An isoleucine on a helix of peptide deformylase from Alphaproteobacteria lay at the centre of the target site, among other hydrophobic side chains that the strands of a 63-residue minibinder covered. All structures and binding outcomes here were predicted computationally, and none was measured in an experiment.

Target sequence: MASYASQKYEGILTCDDDEENILRTPTSFLDRKDWGIARLTIEKLRTVRNNVLKGGAGLAAPQIGILLPIFIYTPNRTTEGLIDVINPSFEPLEKQTVDGYEACFSEPFRCTRLTRWKAIKCRYQDLTGQWQDVILKDFAAKVFQHEMDHFQGKLTVDHPSAKTETFAEEQAFKDYMNKVLQDDSKTYEAS

Starting binder: PIEVRLSGLSRKEAKARVLKALKEASGDDDESPTESDVQLQVLRPDIVAARFKGKLTQLQVVR

A model of the two together, with the target as the first chain:
Amino acid sequence: MASYASQKYEGILTCDDDEENILRTPTSFLDRKDWGIARLTIEKLRTVRNNVLKGGAGLAAPQIGILLPIFIYTPNRTTEGLIDVINPSFEPLEKQTVDGYEACFSEPFRCTRLTRWKAIKCRYQDLTGQWQDVILKDFAAKVFQHEMDHFQGKLTVDHPSAKTETFAEEQAFKDYMNKVLQDDSKTYEAS
Amino acid sequence: PIEVRLSGLSRKEAKARVLKALKEASGDDDESPTESDVQLQVLRPDIVAARFKGKLTQLQVVR
Repeated sequence: MASYASQKYEGILTCDDDEENILRTPTSFLDRKDWGIARLTIEKLRTVRNNVLKGGAGLAAPQIGILLPIFIYTPNRTTEGLIDVINPSFEPLEKQTVDGYEACFSEPFRCTRLTRWKAIKCRYQDLTGQWQDVILKDFAAKVFQHEMDHFQGKLTVDHPSAKTETFAEEQAFKDYMNKVLQDDSKTYEAS
Repeated sequence: PIEVRLSGLSRKEAKARVLKALKEASGDDDESPTESDVQLQVLRPDIVAARFKGKLTQLQVVR
């Protein structure tokens, strides 16, 4: 199972400790001349995801205090499958939506049920600056949309359809998360 | 590369020192900006990125 947001992790901003309001500030497009900064940002994202979080489907730069339109994610749920994403955008591929559960490392002890597009057409740049065009469905589409919200200064609790459970105790939160992930369709997991 | 010493500084003090370094490097003497106009992001213990007037600049943190 991926790590859950069951604590305050070192180097991760949360809704409870974001003094400069980074998580609530939109990002701006990154100019190609700043790719040196993009590379360092992605190195930090990968280091934090792998060594501090030790898991997780995705991690966006605002969550580590860097206000840039950069995230990493793994559509196949493996560390080896982590993909670097710069300047992303998406549109729904079809008008179908699904409800599902999400958690966020920046929203400790919270689990939110909300509505996402089931499939999306994505566009983003890699570290070479090359544009990628991909169709994402189900779990990967959910993770991509989740990470995109960070670039709009938006957390899962901010969605109009959001239904959020908040927990005071770590074990209660873990038990709830394990239950709701088992009850989801096999195509959905929290990020 | 633009160098700054940030050790022992508060966040506000670090932003002020970065702002001074950015103005010196560009020759810009505009008095309107303050340290609150600088967004400072730590990329590595020895490298920071500063956003100021919409422009990103990488700075080397020195002893």

That isoleucine, target I37, shared its helix with L40 and K44, while target loops supplied E20, D34 and the stretch from I66 to L68.

## Step 1: I47A

Binder I47, on the second strand, rested against target L40. Swapping it for alanine sent computed binding sharply down, and the starting design remained the current lead. No reliable pose emerged, but alanine was probably too short to cover L40.

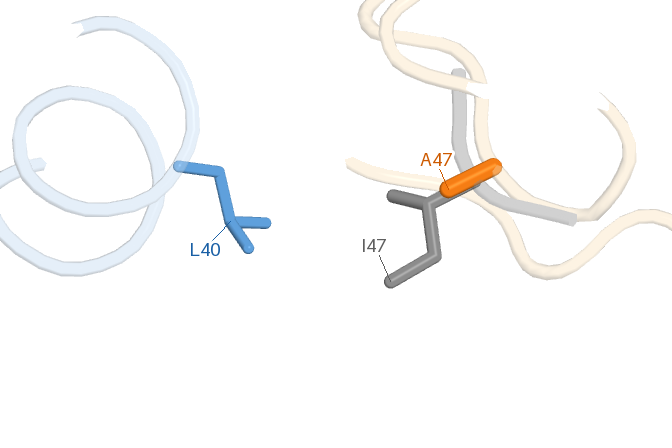
I47A overlaid on the earlier pose beside target L40, with the old side chain gray, the new one orange and the target blue. Only one of the repeated predictions is pictured each time, with dashes for its possible hydrogen bonds; the discussion ignores those that don't recur across predictions.

## Step 2: R44M and I47L

These swaps replaced binder R44, which grazed target L40, and I47, which lay against it. The predicted effect was strongly negative. The complex could not be modelled with confidence, and either the lost charge or the altered branching could have been responsible.

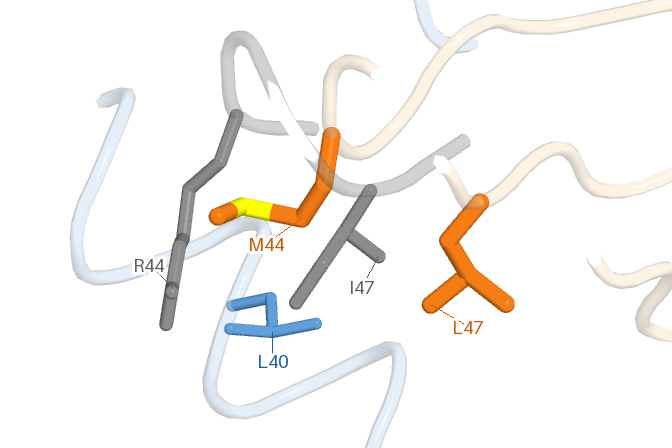
I47L and R44M with target L40.

## Step 3: R11N and L56R

Binder R11 formed a salt bridge from the first helix to target E20, and L56 on the third strand contacted target D34 and I37. With both swapped, the design was expected to be a far weaker binder. Its placement was uncertain, though a charge beside hydrophobic I37 was one plausible cause.

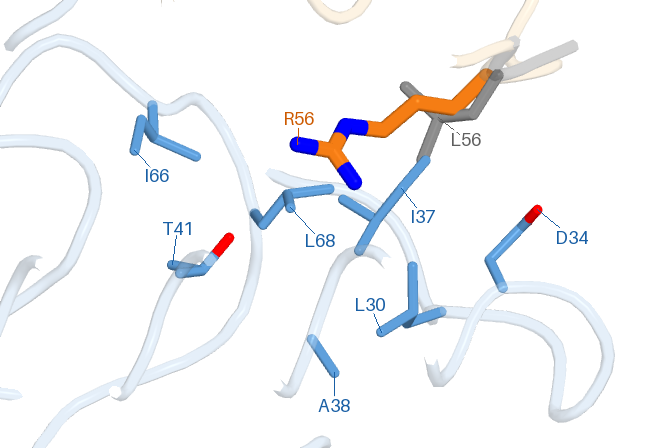
L56R overlaid on the earlier pose, among target residues including D34, I37 and L68.

## Step 4: Q39I

Isoleucine replaced binder Q39, a first-strand residue that only brushed target I22. Computed binding went up, and this variant became the current lead. I39 lightly touched target I22 and L67, and the hydrogen bond to the L67 backbone passed from binder R51 to Q41. These small shifts did not clearly explain the gain.

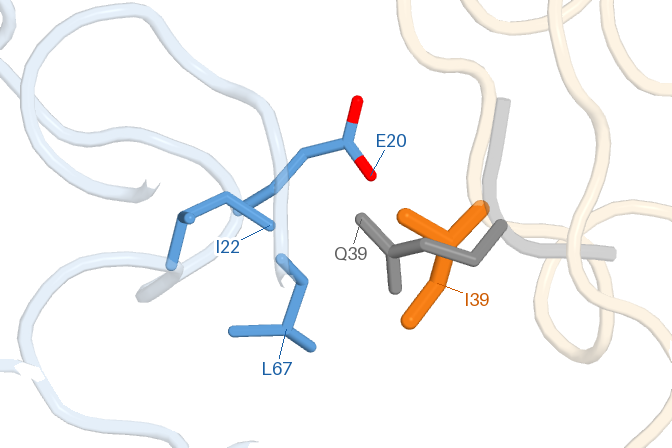
Q39I with target E20, I22 and L67.

## Step 5: K15F and L43M

Before these swaps, binder K15 made a salt bridge to target E20, and L43 nestled among target I37, L40 and I66. Computed binding fell steeply. No dependable pose was found, and this step alone could not separate the loss of a charge pair from the reshaping of a hydrophobic contact.

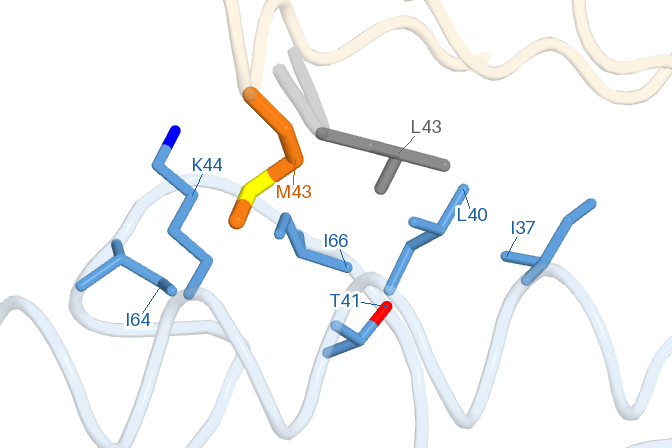
L43M overlaid on the earlier pose, with target residues including I37, L40 and I66.

## Step 6: Q41Y

Tyrosine replaced binder Q41, which lay on target I66 and hydrogen-bonded to the L67 backbone. The predicted effect was positive, and the swap joined Q39I in the current lead. Y41 gave up the hydrogen bond but spread across target I66, L67 and L68, suggesting that this hydrophobic loop suited a broad ring better than a polar amide.

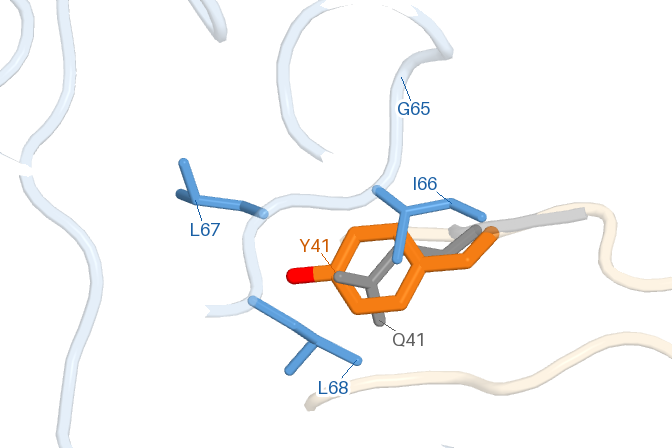
Q41Y with target G65, I66, L67 and L68.

## Step 7: I39Q and Y41F

Binder I39, by then just grazing target I22, reverted to glutamine, while Y41, lying across target I66 to L68, became phenylalanine. The result was expected to be a stronger binder and took over as the current lead. F41 kept the loop contacts, Q39 brushed target L67, and binder R51 regained its hydrogen bond to the L67 backbone. That bond or the less polar ring may have helped, but neither swap could be credited alone.

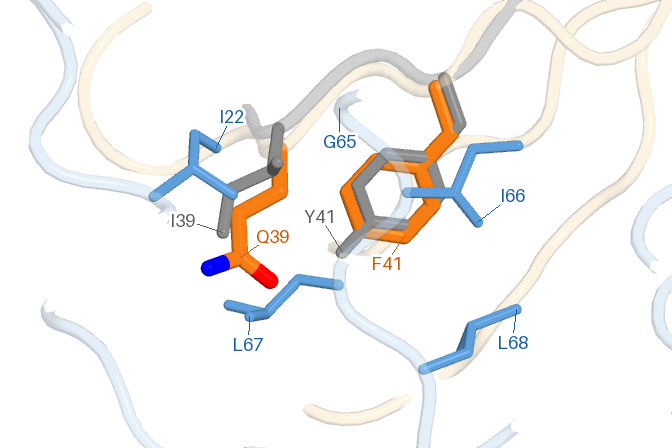
Y41F and I39Q with target I22 and G65 to L68.

## Step 8: R11A

This swap trimmed binder R11, a salt-bridge partner of target E20, to alanine. Computed binding was essentially unchanged, and the current lead kept R11. A11 scarcely reached E20, so this bridge appeared dispensable, which made L56R the likelier source of the drop in step 3.

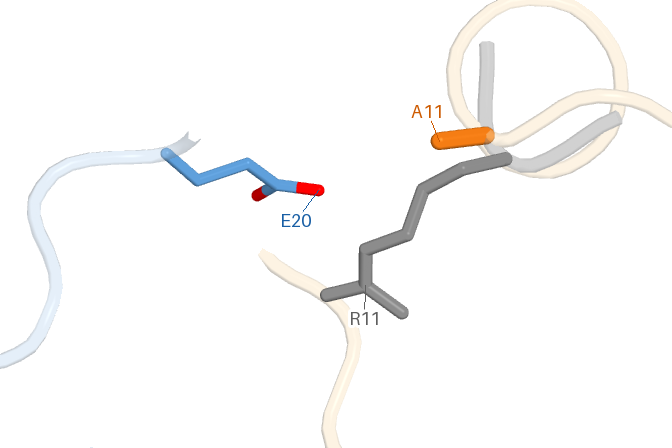
R11A with target E20.

## Step 9: L43Y

Binder L43, seated on target I37, L40 and I66, became tyrosine. The predicted effect was neutral, and the swap was not kept. Y43 left I37, retained L40 and I66, and hydrogen-bonded to target T41. Elsewhere, binder Q58 reached target L40, while binder L56 lost a contact it had acquired with target L68. The gains and losses may have cancelled.

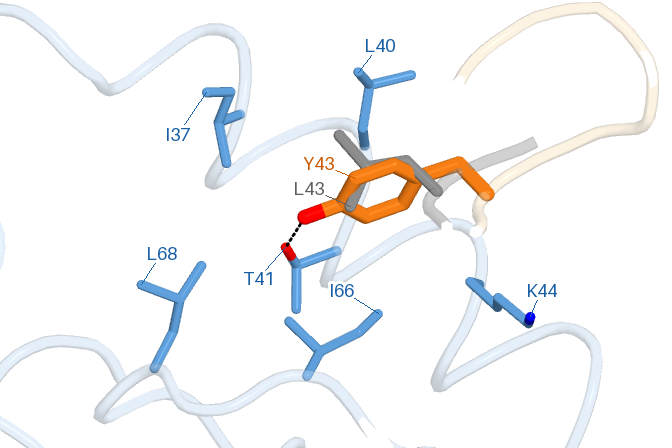
L43Y with target residues including I37, L40, T41 and I66.

## Step 10: V42T

Threonine replaced binder V42, whose backbone hydrogen-bonded to target K44. Computed binding held steady, and the current lead stood. The bond persisted, presumably because a main-chain interaction asked little of the side chain.

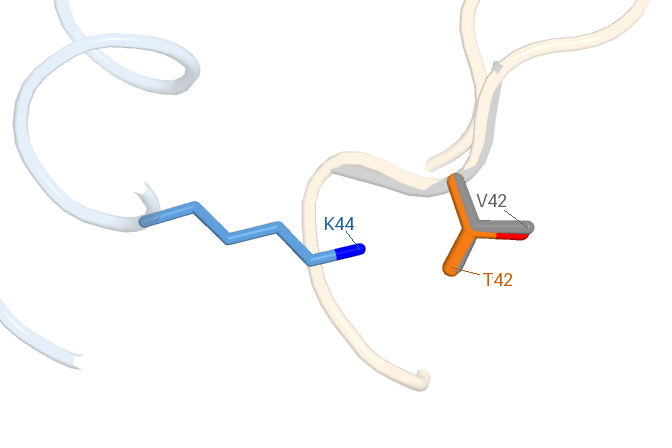
V42T with target K44.

## Step 11: L56V and Q58N

Both swaps shortened the binder's third-strand side chains: L56 touched target D34, I37 and L68, and Q58 leaned on I37. The predicted effect was large and negative. With no trustworthy pose, reduced coverage of I37 was only an inference, and the share of each swap was unknown.

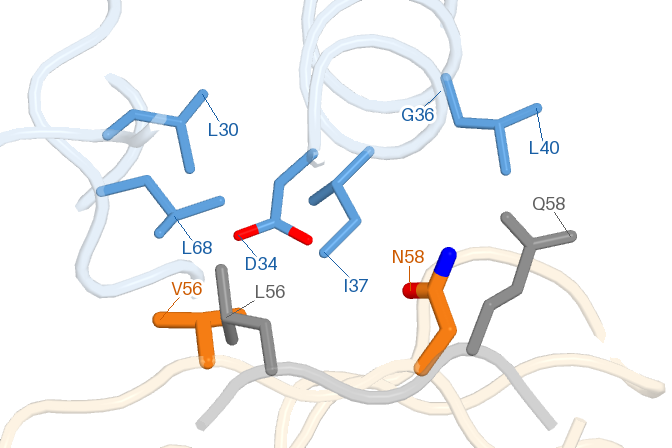
L56V and Q58N with target residues including D34, I37 and L68.

## Step 12: L43W

Tryptophan took the place of binder L43 among target I37, L40 and I66. Computed binding went far down. W43 kept those partners and added a hydrogen bond to target T41, but binder A49 lost target I37 and binder L56 lost target L68. Since tyrosine was tolerated, the still larger ring probably pushed neighbouring binder residues off the surface.

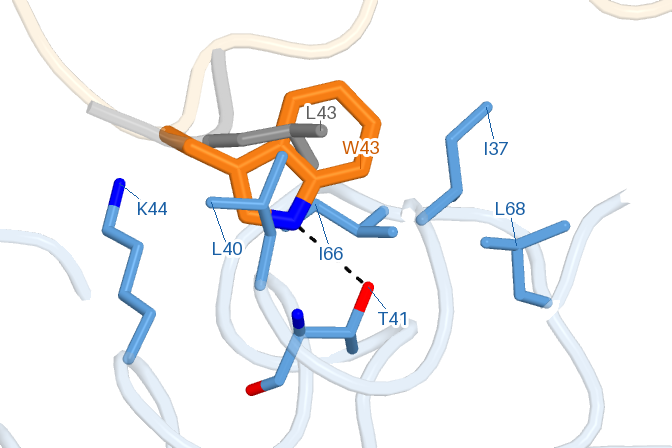
L43W with target I37, L40, T41, K44, I66 and L68.

## Step 13: K15F

Binder K15, paired with target E20, was swapped for phenylalanine on its own. This variant was expected to be a much weaker binder. The uncharged ring only skimmed E20, suggesting that this salt bridge mattered more than that of R11. The swap could also have sufficed to cause the drop in step 5.

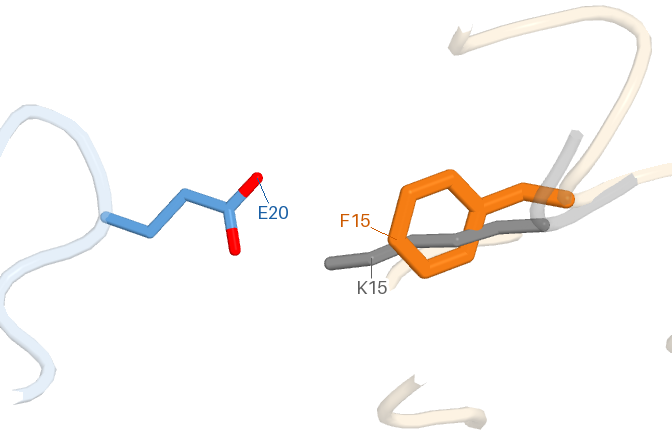
K15F with target E20.

## Step 14: V42E

Binder V42, linked through its backbone to target K44, became glutamate. The predicted effect was negligible, and valine stayed. E42 kept the hydrogen bond but formed no salt bridge with K44, so its charge apparently added little.

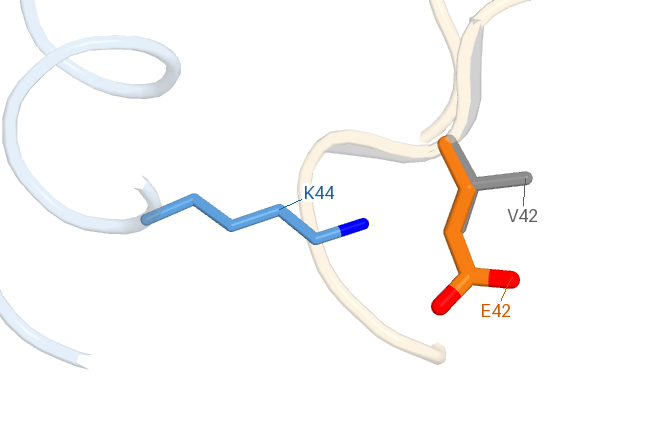
V42E with target K44.

## Step 15: V42I

Isoleucine was swapped in for binder V42, the backbone partner of target K44. Computed binding stayed about level, leaving the current lead in place. The same bond remained, consistent with a position that acted through its main chain.

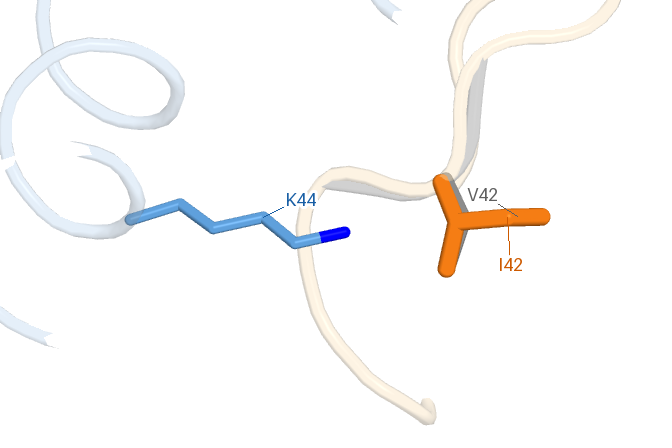
V42I with target K44.

## The final design and what the target favored

The best design came from step 7 and was expected to be a far stronger binder than the start. Because position 39 had reverted, Q41F alone accounted for the difference.

Final binder: PIEVRLSGLSRKEAKARVLKALKEASGDDDESPTESDVQLFVLRPDIVAARFKGKLTQLQVVR

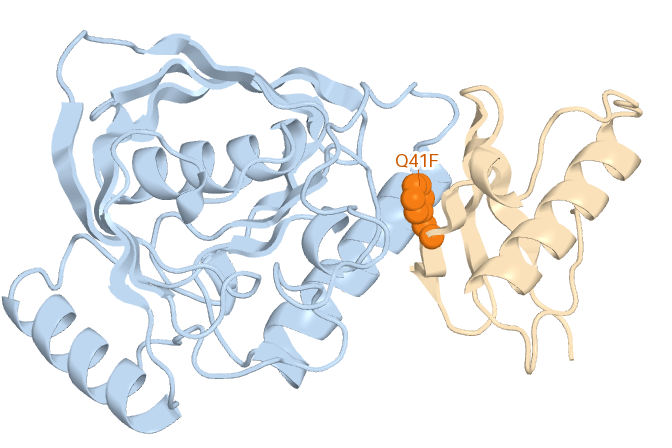
The final complex, with the target pale blue, the binder pale orange and the Q41F side chain as orange spheres.

The predictions favored an aromatic ring at binder position 41, phenylalanine in the best design, over the target's I66 to L68 loop, and a positive side chain at 15 facing target E20. Around target I37 and L40, they favored leucine or tyrosine at binder position 43, isoleucine at 47, and keeping L56 and Q58, although those two were changed only in paired swaps. Binder A49 and R51 also contacted the target but were never varied. Position 11 tolerated alanine, and position 42 accepted every side chain tried. The predictions argued against tryptophan at 43, alanine at 47 and phenylalanine at 15, and less conclusively against a charge at 56 or shorter side chains at 56 and 58.